Designing a minibinder against TFB5

The target is general transcription and DNA repair factor IIH subunit TFB5, from Neocallimastigaceae.

Target sequence: MVKAQKGALIEVSDPTVKSVLLELDDEHHFIIKDLDETHVFVNSIAVDMIRDKLDKIMEDNTYKILEE

Starting binder: MKLTKEQIKLLKEAYEYSKKNGKPVTVRFPLENNPDKELTLIIIYDGKLSLVIAIFNKTPPGPPPVRISEDAELLEVDSLEELLEEVDKFLEQQ

The predicted pose of the binder on its target:
């Protein structure tokens, strides 16, 4: 018997980025299944929000680096 | 497109490894009909056999911190044979 669920797979290069996703999930509840250290399976509806929040976090880190 | 004999053999080995060690195993195949993409399969045996199927675009610059495949599927299957059938079905839709 096959049960199938469509969604999105997020692959991260670094466990730090996965930790950020886990923190976002505490608020927004988009993770369907935590797979391994570098992969999570998420609700497709949340993908745009996840991208937007990750982009803002990366932008903030870049600003801090430039401040020295 | 369909899985080749070599790909089936690799999936069988990944399945046995996951079953023996109780850990997810990630396998990647090139998509021969689309060289800009790769197939990612995550096999998970933890009392039930599950499979994540996803396609990522290959990225020529170094690995990005985050990749997202919006057309992924999470499947619970009863056997390795069903796992292989579901991969073939997914590939036929591509």
């Amino acid at each position: 018997m096959v049960k199938a669920q469509k969604g999105a797979l997020i692959e991260v290069s670094d466990p730090t980025v996965k930790s950020v996703l886990l923190e976002l999930d505490d608020e927004h509840h988009f993770i369907i299944k935590d797979l391994d250290e570098t992969h999570v399976f998420v609700n497709s509806i949340a993908v745009d929000m996840i991208r937007d929040k990750l982009d803002k976090i990366m932008e903030d880190n870049t600003y801090k680096i430039l401040e020295e | 497109m369909k899985l080749t004999k070599e790909q089936i053999k690799l999936l069988k080995e990944a399945y046995e490894y996951s079953k023996k060690n109780g850990k997810p195993v990630t396998v990647r195949f090139p998509l021969e009909n689309n060289p800009d993409k790769e197939l990612t399969l995550i096999i998970i045996y933890d009392g039930k056999l599950s499979l994540v199927i996803a396609i990522f675009n290959k990225t020529p610059p170094g690995p990005p911190p985050v990749r997202i495949s919006e057309d992924a599927e999470l499947l619970e299957v009863d056997s390795l044979e069903e796992l292989l059938e579901e991969v073939d079905k997914f590939l036929e839709q591509q």

All structures and binding effects here are model predictions, and experiments might show something different.

Relative to the starting design, does the mutant with Pro64 to His and Glu86 to Trp bind more tightly or more loosely? Prediction: neither; affinity is about the same. Binder loop residue Pro64 only grazes the target's Ser13, whereas His hydrogen-bonds to target Asp55 and rests against Met58. Trp86, like Glu, lies on target Val2. Losses along the binder's fifth strand, including a salt bridge to target Lys6, may offset the gain. The starting design remains the running best.

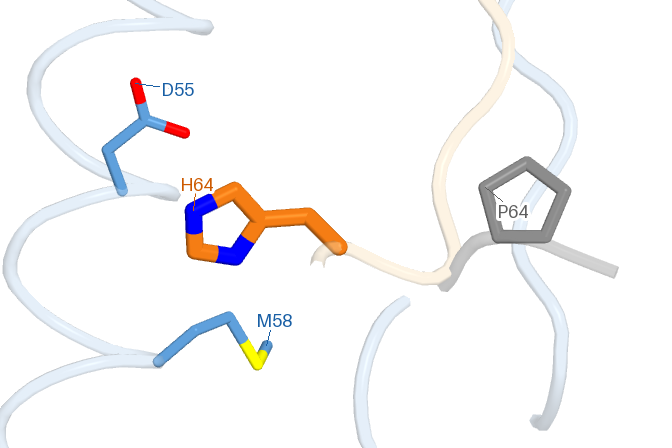
Pro64 to His near target Asp55 and Met58, with the old side chain gray, the new one orange and target residues blue. These views use one predicted model apiece and draw its polar contacts as dashes; a bond that most other predictions lack is treated as absent in the text.

What's the verdict on Arg28 to Lys, Phe56 to His, Glu73 to Asp and Val77 to Ala? Prediction: neutral, with binding essentially unchanged. Lys28 and Asp73 preserve their charges and their salt bridges to target Glu11 and Lys6. His56 loses touch with target Glu11 but still covers Leu9, and Ala77 still meets target Val2. The interface chemistry largely survives.

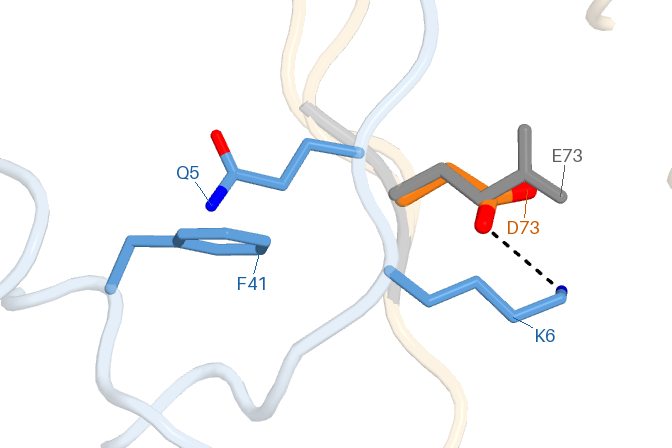
Glu73 to Asp, with target Gln5, Lys6 and Phe41.

Do Val52 to Ala and Arg67 to Glu disrupt association with the target? Prediction: no, association is about as before. Ala52, in the third strand, gives up valine's packing on target Leu9 and Leu35, although binder Ile42 and Ile44 now reach Leu35. Glu67 turns a salt bridge with target Glu11 into a meeting of like charges, yet keeps the backbone hydrogen bond. That strand pairing may matter more than the charge.

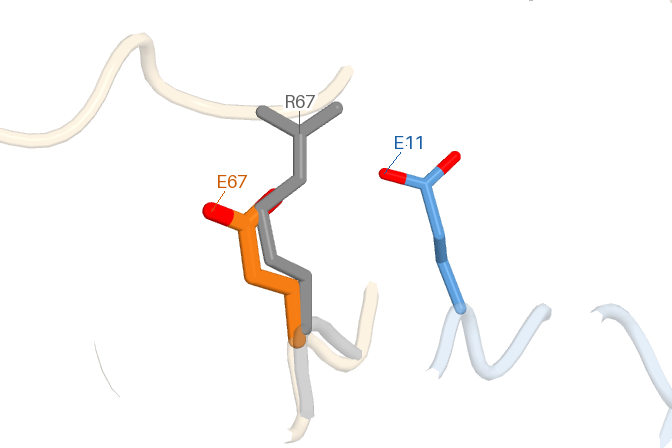
Arg67 to Glu beside target Glu11.

Is the mutant with Pro24 to Glu and Glu82 to Thr a tighter or a looser binder? Prediction: it roughly matches the running best. Loop position 24 only brushes target Leu35, and helix position 82 only skims the target's N-terminus, before and after. Such marginal sites probably have little to lose.

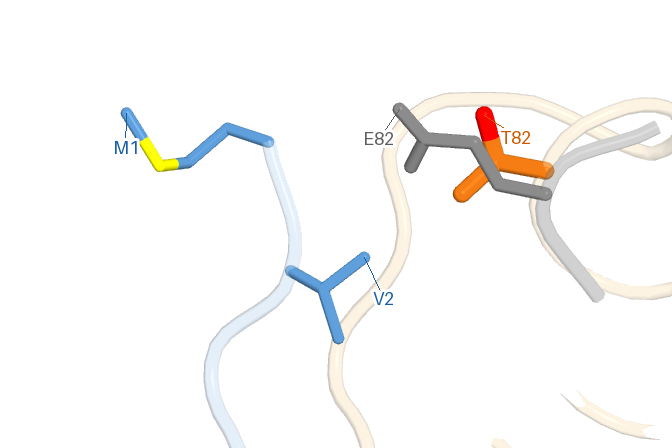
Glu82 to Thr near target Met1 and Val2.

How do Pro64 to Leu and Glu73 to Gln fare? Prediction: neutral for binding. Leu64 reaches the target helix at Leu54 and Asp55, and binder Pro65 and Val66 gain hydrophobic contacts. Uncharged Gln73 forfeits the salt bridge to target Lys6. The effects may cancel, or each may be small.

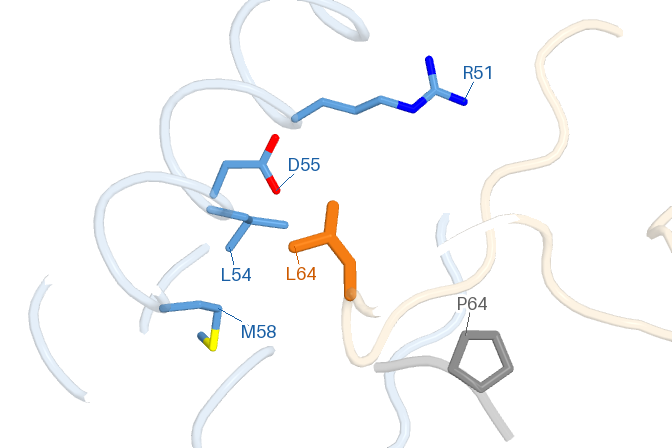
Pro64 to Leu, with target Arg51, Leu54, Asp55 and Met58.

Do Ile68 to Val and Glu82 to Lys disturb association? Prediction: no, it is essentially unaffected. Valine is a carbon smaller than isoleucine but, from the fourth strand, nestles against the same target residues: Ile10, Val47 and Arg51. Lys82 makes fuller contact with target Val2, to no evident benefit.

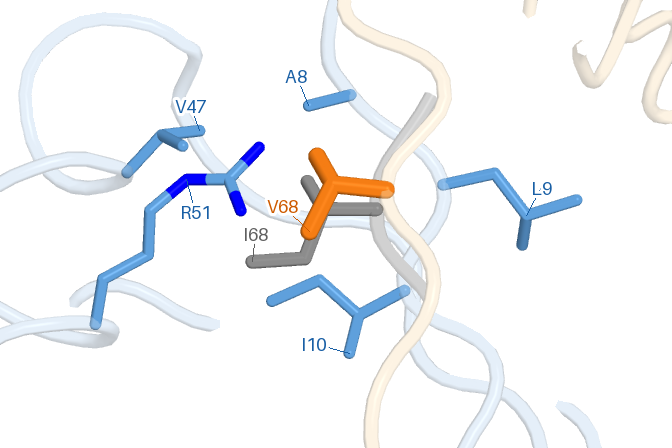
Ile68 to Val among target Ile10, Val47 and Arg51.

Do Arg67 to Tyr and Glu76 to Trp tighten or loosen binding? Prediction: neither to any clear degree. Tyr67 drops the salt bridge to target Glu11, while Trp76 adds packing on target Lys3 and Gln5. Both retain their backbone hydrogen bonds, which again suggests that strand pairing can accommodate quite different side chains.

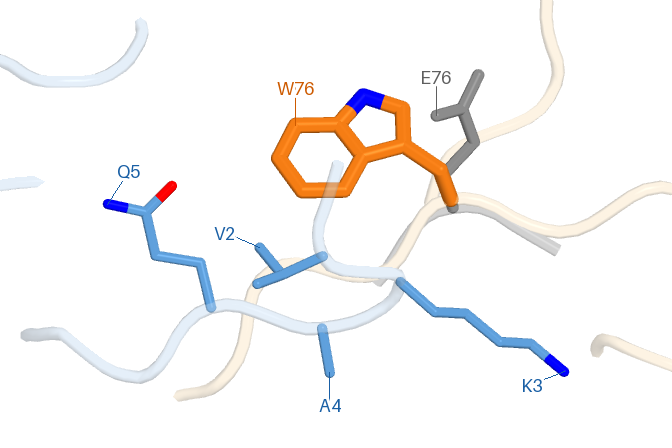
Glu76 to Trp beside target Lys3 and Gln5.

What's the verdict on Phe56 to Trp, Arg67 to Lys, Leu74 to Ile and Glu76 to Lys? Prediction: unfavourable, with weaker binding. Trp56 and Ile74 keep their predecessors' contacts, and Lys67 loses a salt bridge that has already seemed dispensable. Lys76 loses the backbone hydrogen bond to target Lys3, perhaps because positive charge is unwelcome there. Fraying of the strand's end is plausible, but no mutation is tested alone.

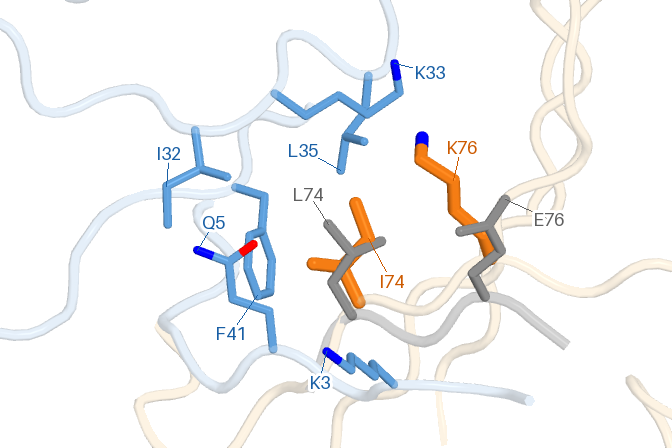
Leu74 to Ile and Glu76 to Lys, with target Lys3, Gln5, Lys33 and Phe41.

Do Ile68 to Tyr, Ala72 to Leu, Glu73 to Asn and Glu82 to Leu disrupt association? Prediction: yes, association is weakened. Ala72 fits against target Ala8, Leu9 and Phe41; of these, the larger Leu keeps only Phe41. Tyr68 retains its partners, but neighbouring binder Glu70 parts from target Val47 and Arg51. Asn73 loses the bridge to target Lys6, while Leu82 settles on target Met1 and Val2. Extra bulk at 68 or 72 may spoil a close fit.

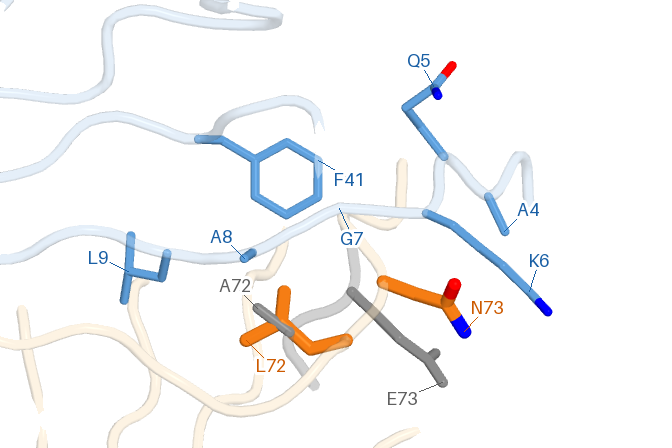
Ala72 to Leu and Glu73 to Asn, with target Lys6, Ala8, Leu9 and Phe41.

Is the mutant with Pro65 to Ile, Glu76 to Ile, Glu81 to Asp and Glu82 to Leu tighter or looser? Prediction: tighter. Ile65 keeps a backbone hydrogen bond to target Ser13 and shifts its packing from Met58 to Val17. Ile76, well suited to a strand, stays paired with target Lys3. Leu82 offers target Val2 a hydrophobic partner, and Asp81 has no lasting contact. Binder Asp78 also gains backbone pairing with target Met1. Better hydrophobic matching may help, though the credit cannot be divided. This becomes the running best, and all four mutations carry forward.

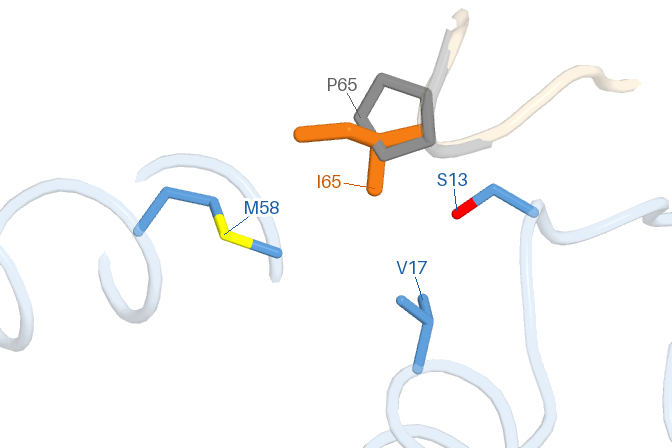
Pro65 to Ile, with target Ser13, Val17 and Met58.

What comes of Ile44 to Val, Pro64 to Asp, Val66 to Gly and Asp71 to Tyr? Prediction: little change in binding. Gly66 surrenders valine's packing on target Leu54, but binder Ile65 takes it up. Asp64 meets target Met58, Tyr71 leans on target Lys6, and position 44 stays marginal. Binder Glu70 loses its hold on target Val47 and Arg51, so the new contacts may merely compensate.

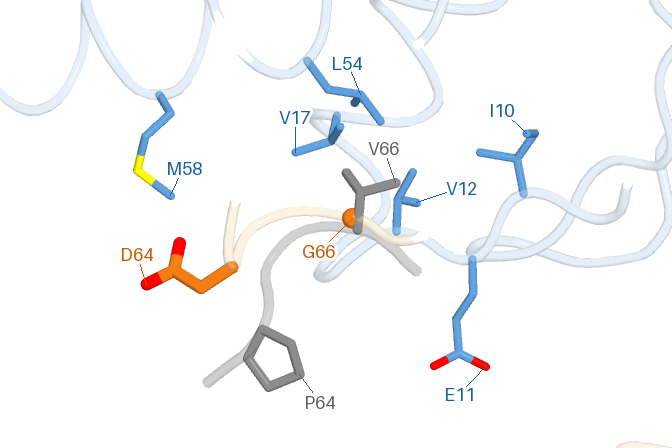
Val66 to Gly and Pro64 to Asp, with target Val12, Leu54 and Met58.

Do Ile68 to Val and Glu70 to Gly disrupt association? Prediction: yes, binding is weaker. Val68 keeps its site and was tolerated earlier, which points toward Gly70. Glycine can neither pack on target Val47 nor pair with Arg51, and binder Ala72 also slips off target Leu9 and Phe41. Since the previous mutant loses those Glu70 contacts without clear cost, added loop flexibility may be part of the explanation.

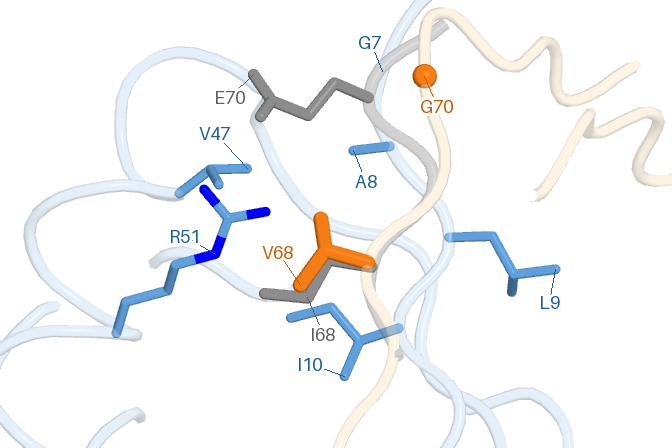
Ile68 to Val and Glu70 to Gly, with target Ile10, Val47 and Arg51.

Against the running best, are Arg28 to Tyr and Asp78 to Glu tightening or loosening? Prediction: neither; affinity is similar. In the first strand, Tyr28 replaces the salt bridge to target Glu11 with a hydrogen bond, so that acid still has a polar partner. Glu78 reproduces aspartate's contacts with target Met1.

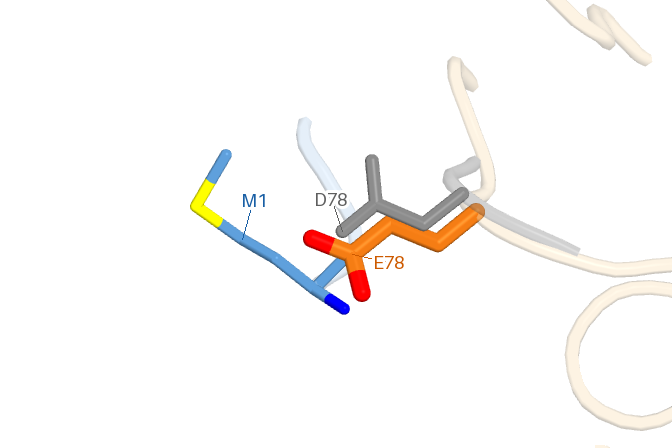
Asp78 to Glu beside target Met1.

What's the verdict on Met1 to Pro and Val77 to Gly in the binder? Prediction: favourable; binding improves. Binder position 1 has no stable contact either way. Gly77 gives up packing on target Val2, and binder Asp78 releases target Met1. Elsewhere, binder Ile44 gains target Leu35, Asp46 forms a salt bridge with target Lys33, and Glu73 packs on target Lys6. A more flexible loop may let the binder settle differently, but the mutated residues' own contacts do not explain the gain. Both mutations carry forward in the new running best.

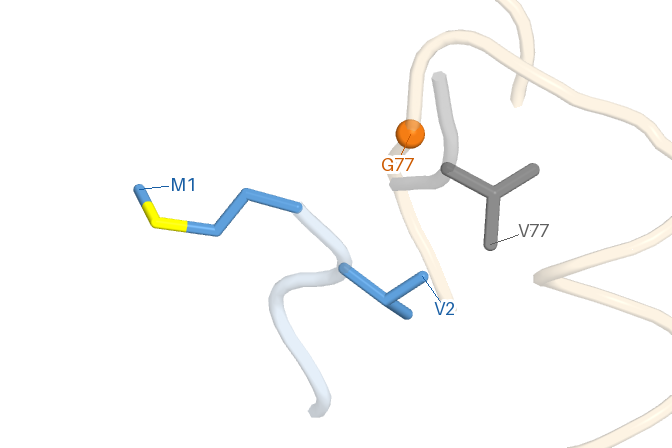
Val77 to Gly near target Met1 and Val2.

Do Ile42 to Ala, Phe56 to Lys, Arg67 to Asn and Glu86 to Tyr disrupt association? Prediction: yes, severely. Ile42 and Phe56 both cover target Leu9, and neither replacement does; binder Val52 loses it too. Ala42 also leaves target His39. Lys56 takes over the salt bridge to target Glu11 that Asn67 abandons, and Tyr86 adds contact with target Ala4. These seem poor compensation for stripping the hydrophobic cluster around Leu9, the likeliest cause.

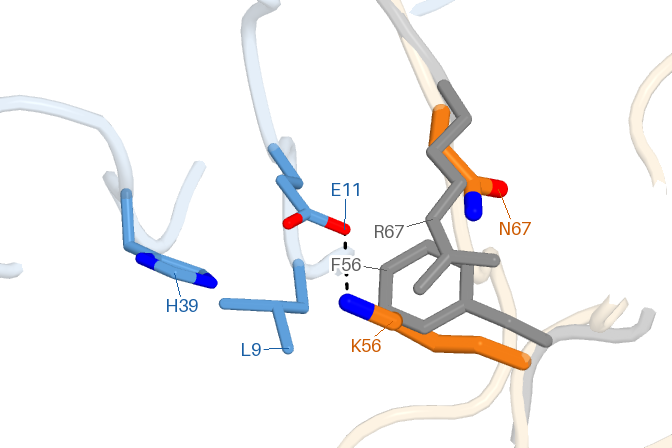
Arg67 to Asn and Phe56 to Lys, with target Leu9, Glu11 and His39.

Is the mutant with Lys5 to Glu and Ser69 to Ala tighter or looser? Prediction: about level with the running best. Position 5, in the binder's first helix, makes no sustained contact with either charge. Position 69 hydrogen-bonds to target Leu9 through its backbone, which alanine does as readily as serine.

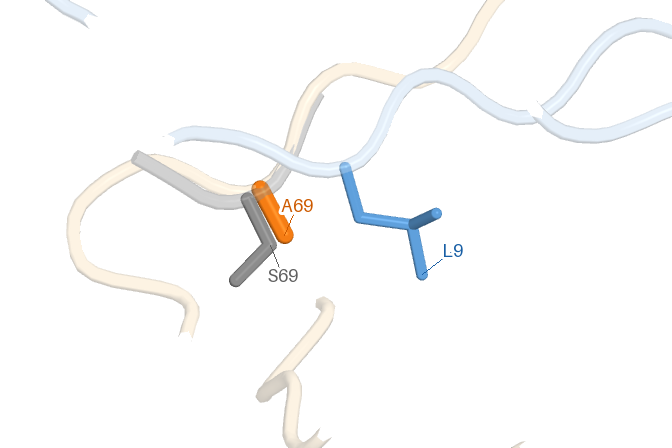
Ser69 to Ala beside target Leu9.

How do Ser50 to Lys, Phe56 to Tyr, Glu73 to Gln and Leu83 to Trp fare? Prediction: very unfavourably, with much weaker binding. Where serine barely reaches target Lys33, Lys50 brings a like charge close, and binder Leu74 loses its packing there. Tyr56 keeps target Leu9 and adds Glu11 and Glu68. Gln73 loses the bridge to target Lys6, a change tolerated before. Trp83 still meets target Val2, but binder Glu86 no longer does. Repulsion at 50 and bulk at 83 are reasonable suspects, neither isolated.

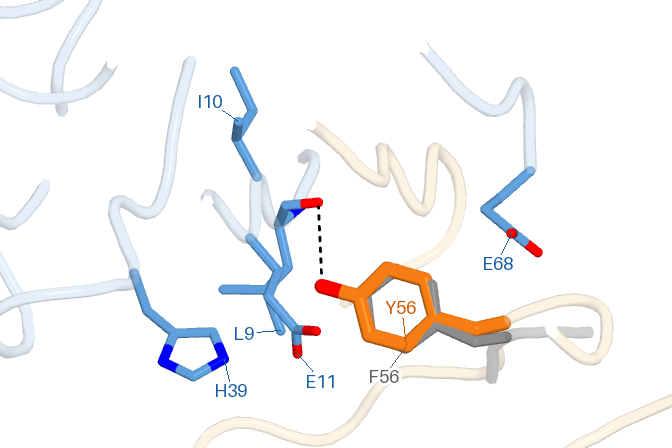
Phe56 to Tyr, with target Leu9, Glu11 and Glu68.

Do Pro24 to Ala, Arg67 to Met, Ser69 to Thr and Leu83 to Val upset association? Prediction: no, it stays much the same. Ala24 still touches target Asp36, and Val83 target Val2. Met67 lies along target Glu11 without a salt bridge, and both it and Thr69 maintain their backbone pairing. Some packing elsewhere is lost, apparently at little cost.

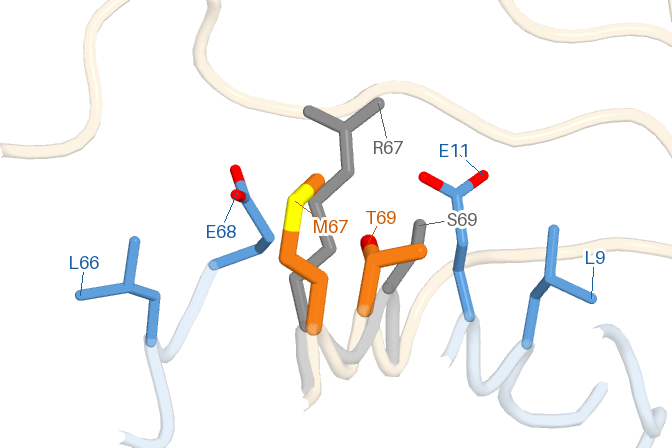
Arg67 to Met and Ser69 to Thr, with target Leu9 and Glu11.

Do Ala72 to Glu and Leu74 to Ile make a tighter or a looser binder? Prediction: looser. Glu72 loses the backbone pairing with target Gly7 and the packing on Leu9, hydrogen-bonding to Lys6 instead. Binder Ile68 and Glu70 also lose packing. Ile74 keeps leucine's contacts and adds packing on target Gln5. A large, charged residue probably fits the alanine's site poorly, although Ile74 also appears in an earlier weakened mutant and may contribute.

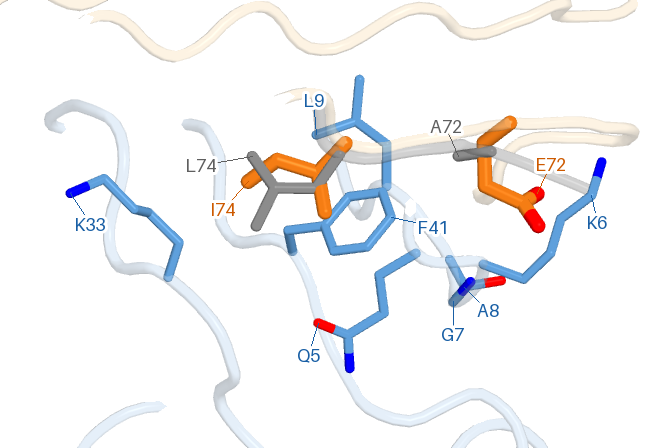
Ala72 to Glu and Leu74 to Ile, with target Gly7, Leu9, Lys33 and Phe41.

The best design overall carries Met1 to Pro, Pro65 to Ile, Glu76 to Ile, Val77 to Gly, Glu81 to Asp and Glu82 to Leu. It is predicted to bind far better than the start, with a confidently modelled interface.

Final binder: PKLTKEQIKLLKEAYEYSKKNGKPVTVRFPLENNPDKELTLIIIYDGKLSLVIAIFNKTPPGPPIVRISEDAELLIGDSLDLLLEEVDKFLEQQ

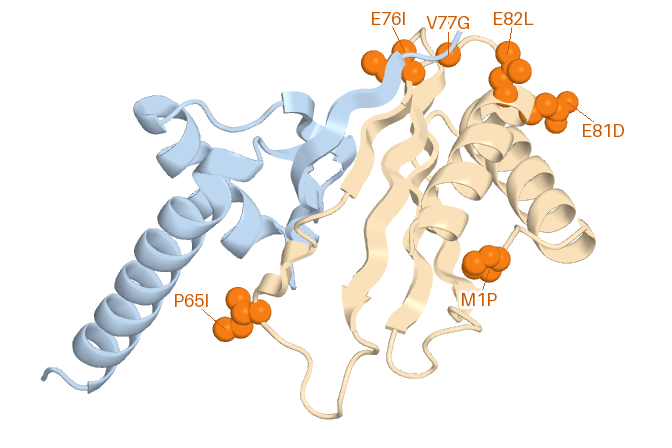
The final complex, with the target pale blue, the binder pale orange and side chains that differ from the start as orange spheres.

What, then, does this target want? The predictions favour backbone pairing along its N-terminal stretch, from Lys3 to Ser13, through binder positions 76, 74, 72, 69, 67 and 65. They also favour hydrophobic cover for target Leu9 from binder Ile42, Val52, Ala54 and Phe56. Small alanine suits position 72, Ile or Val suits 68 against target Ile10 and Val47, and leucine is the safer choice at 74. Ile65, Ile76, Leu82 and Gly77 belong to the improved designs, though none is tested alone.

Around this core, the favoured design sets binder Asp46, Glu70 and Glu73 against target Lys33, Arg51 and Lys6, and binder Arg28 and Arg67 against target Glu11. Several of these salt bridges appear individually dispensable, and positions 64, 67 and 69 accept varied side chains. With the caution that every weakened mutant combines mutations, the predictions argue against uncovering target Leu9, enlarging binder position 72, putting glycine at 70, or placing lysine at 50 or 76, next to the target's own lysines.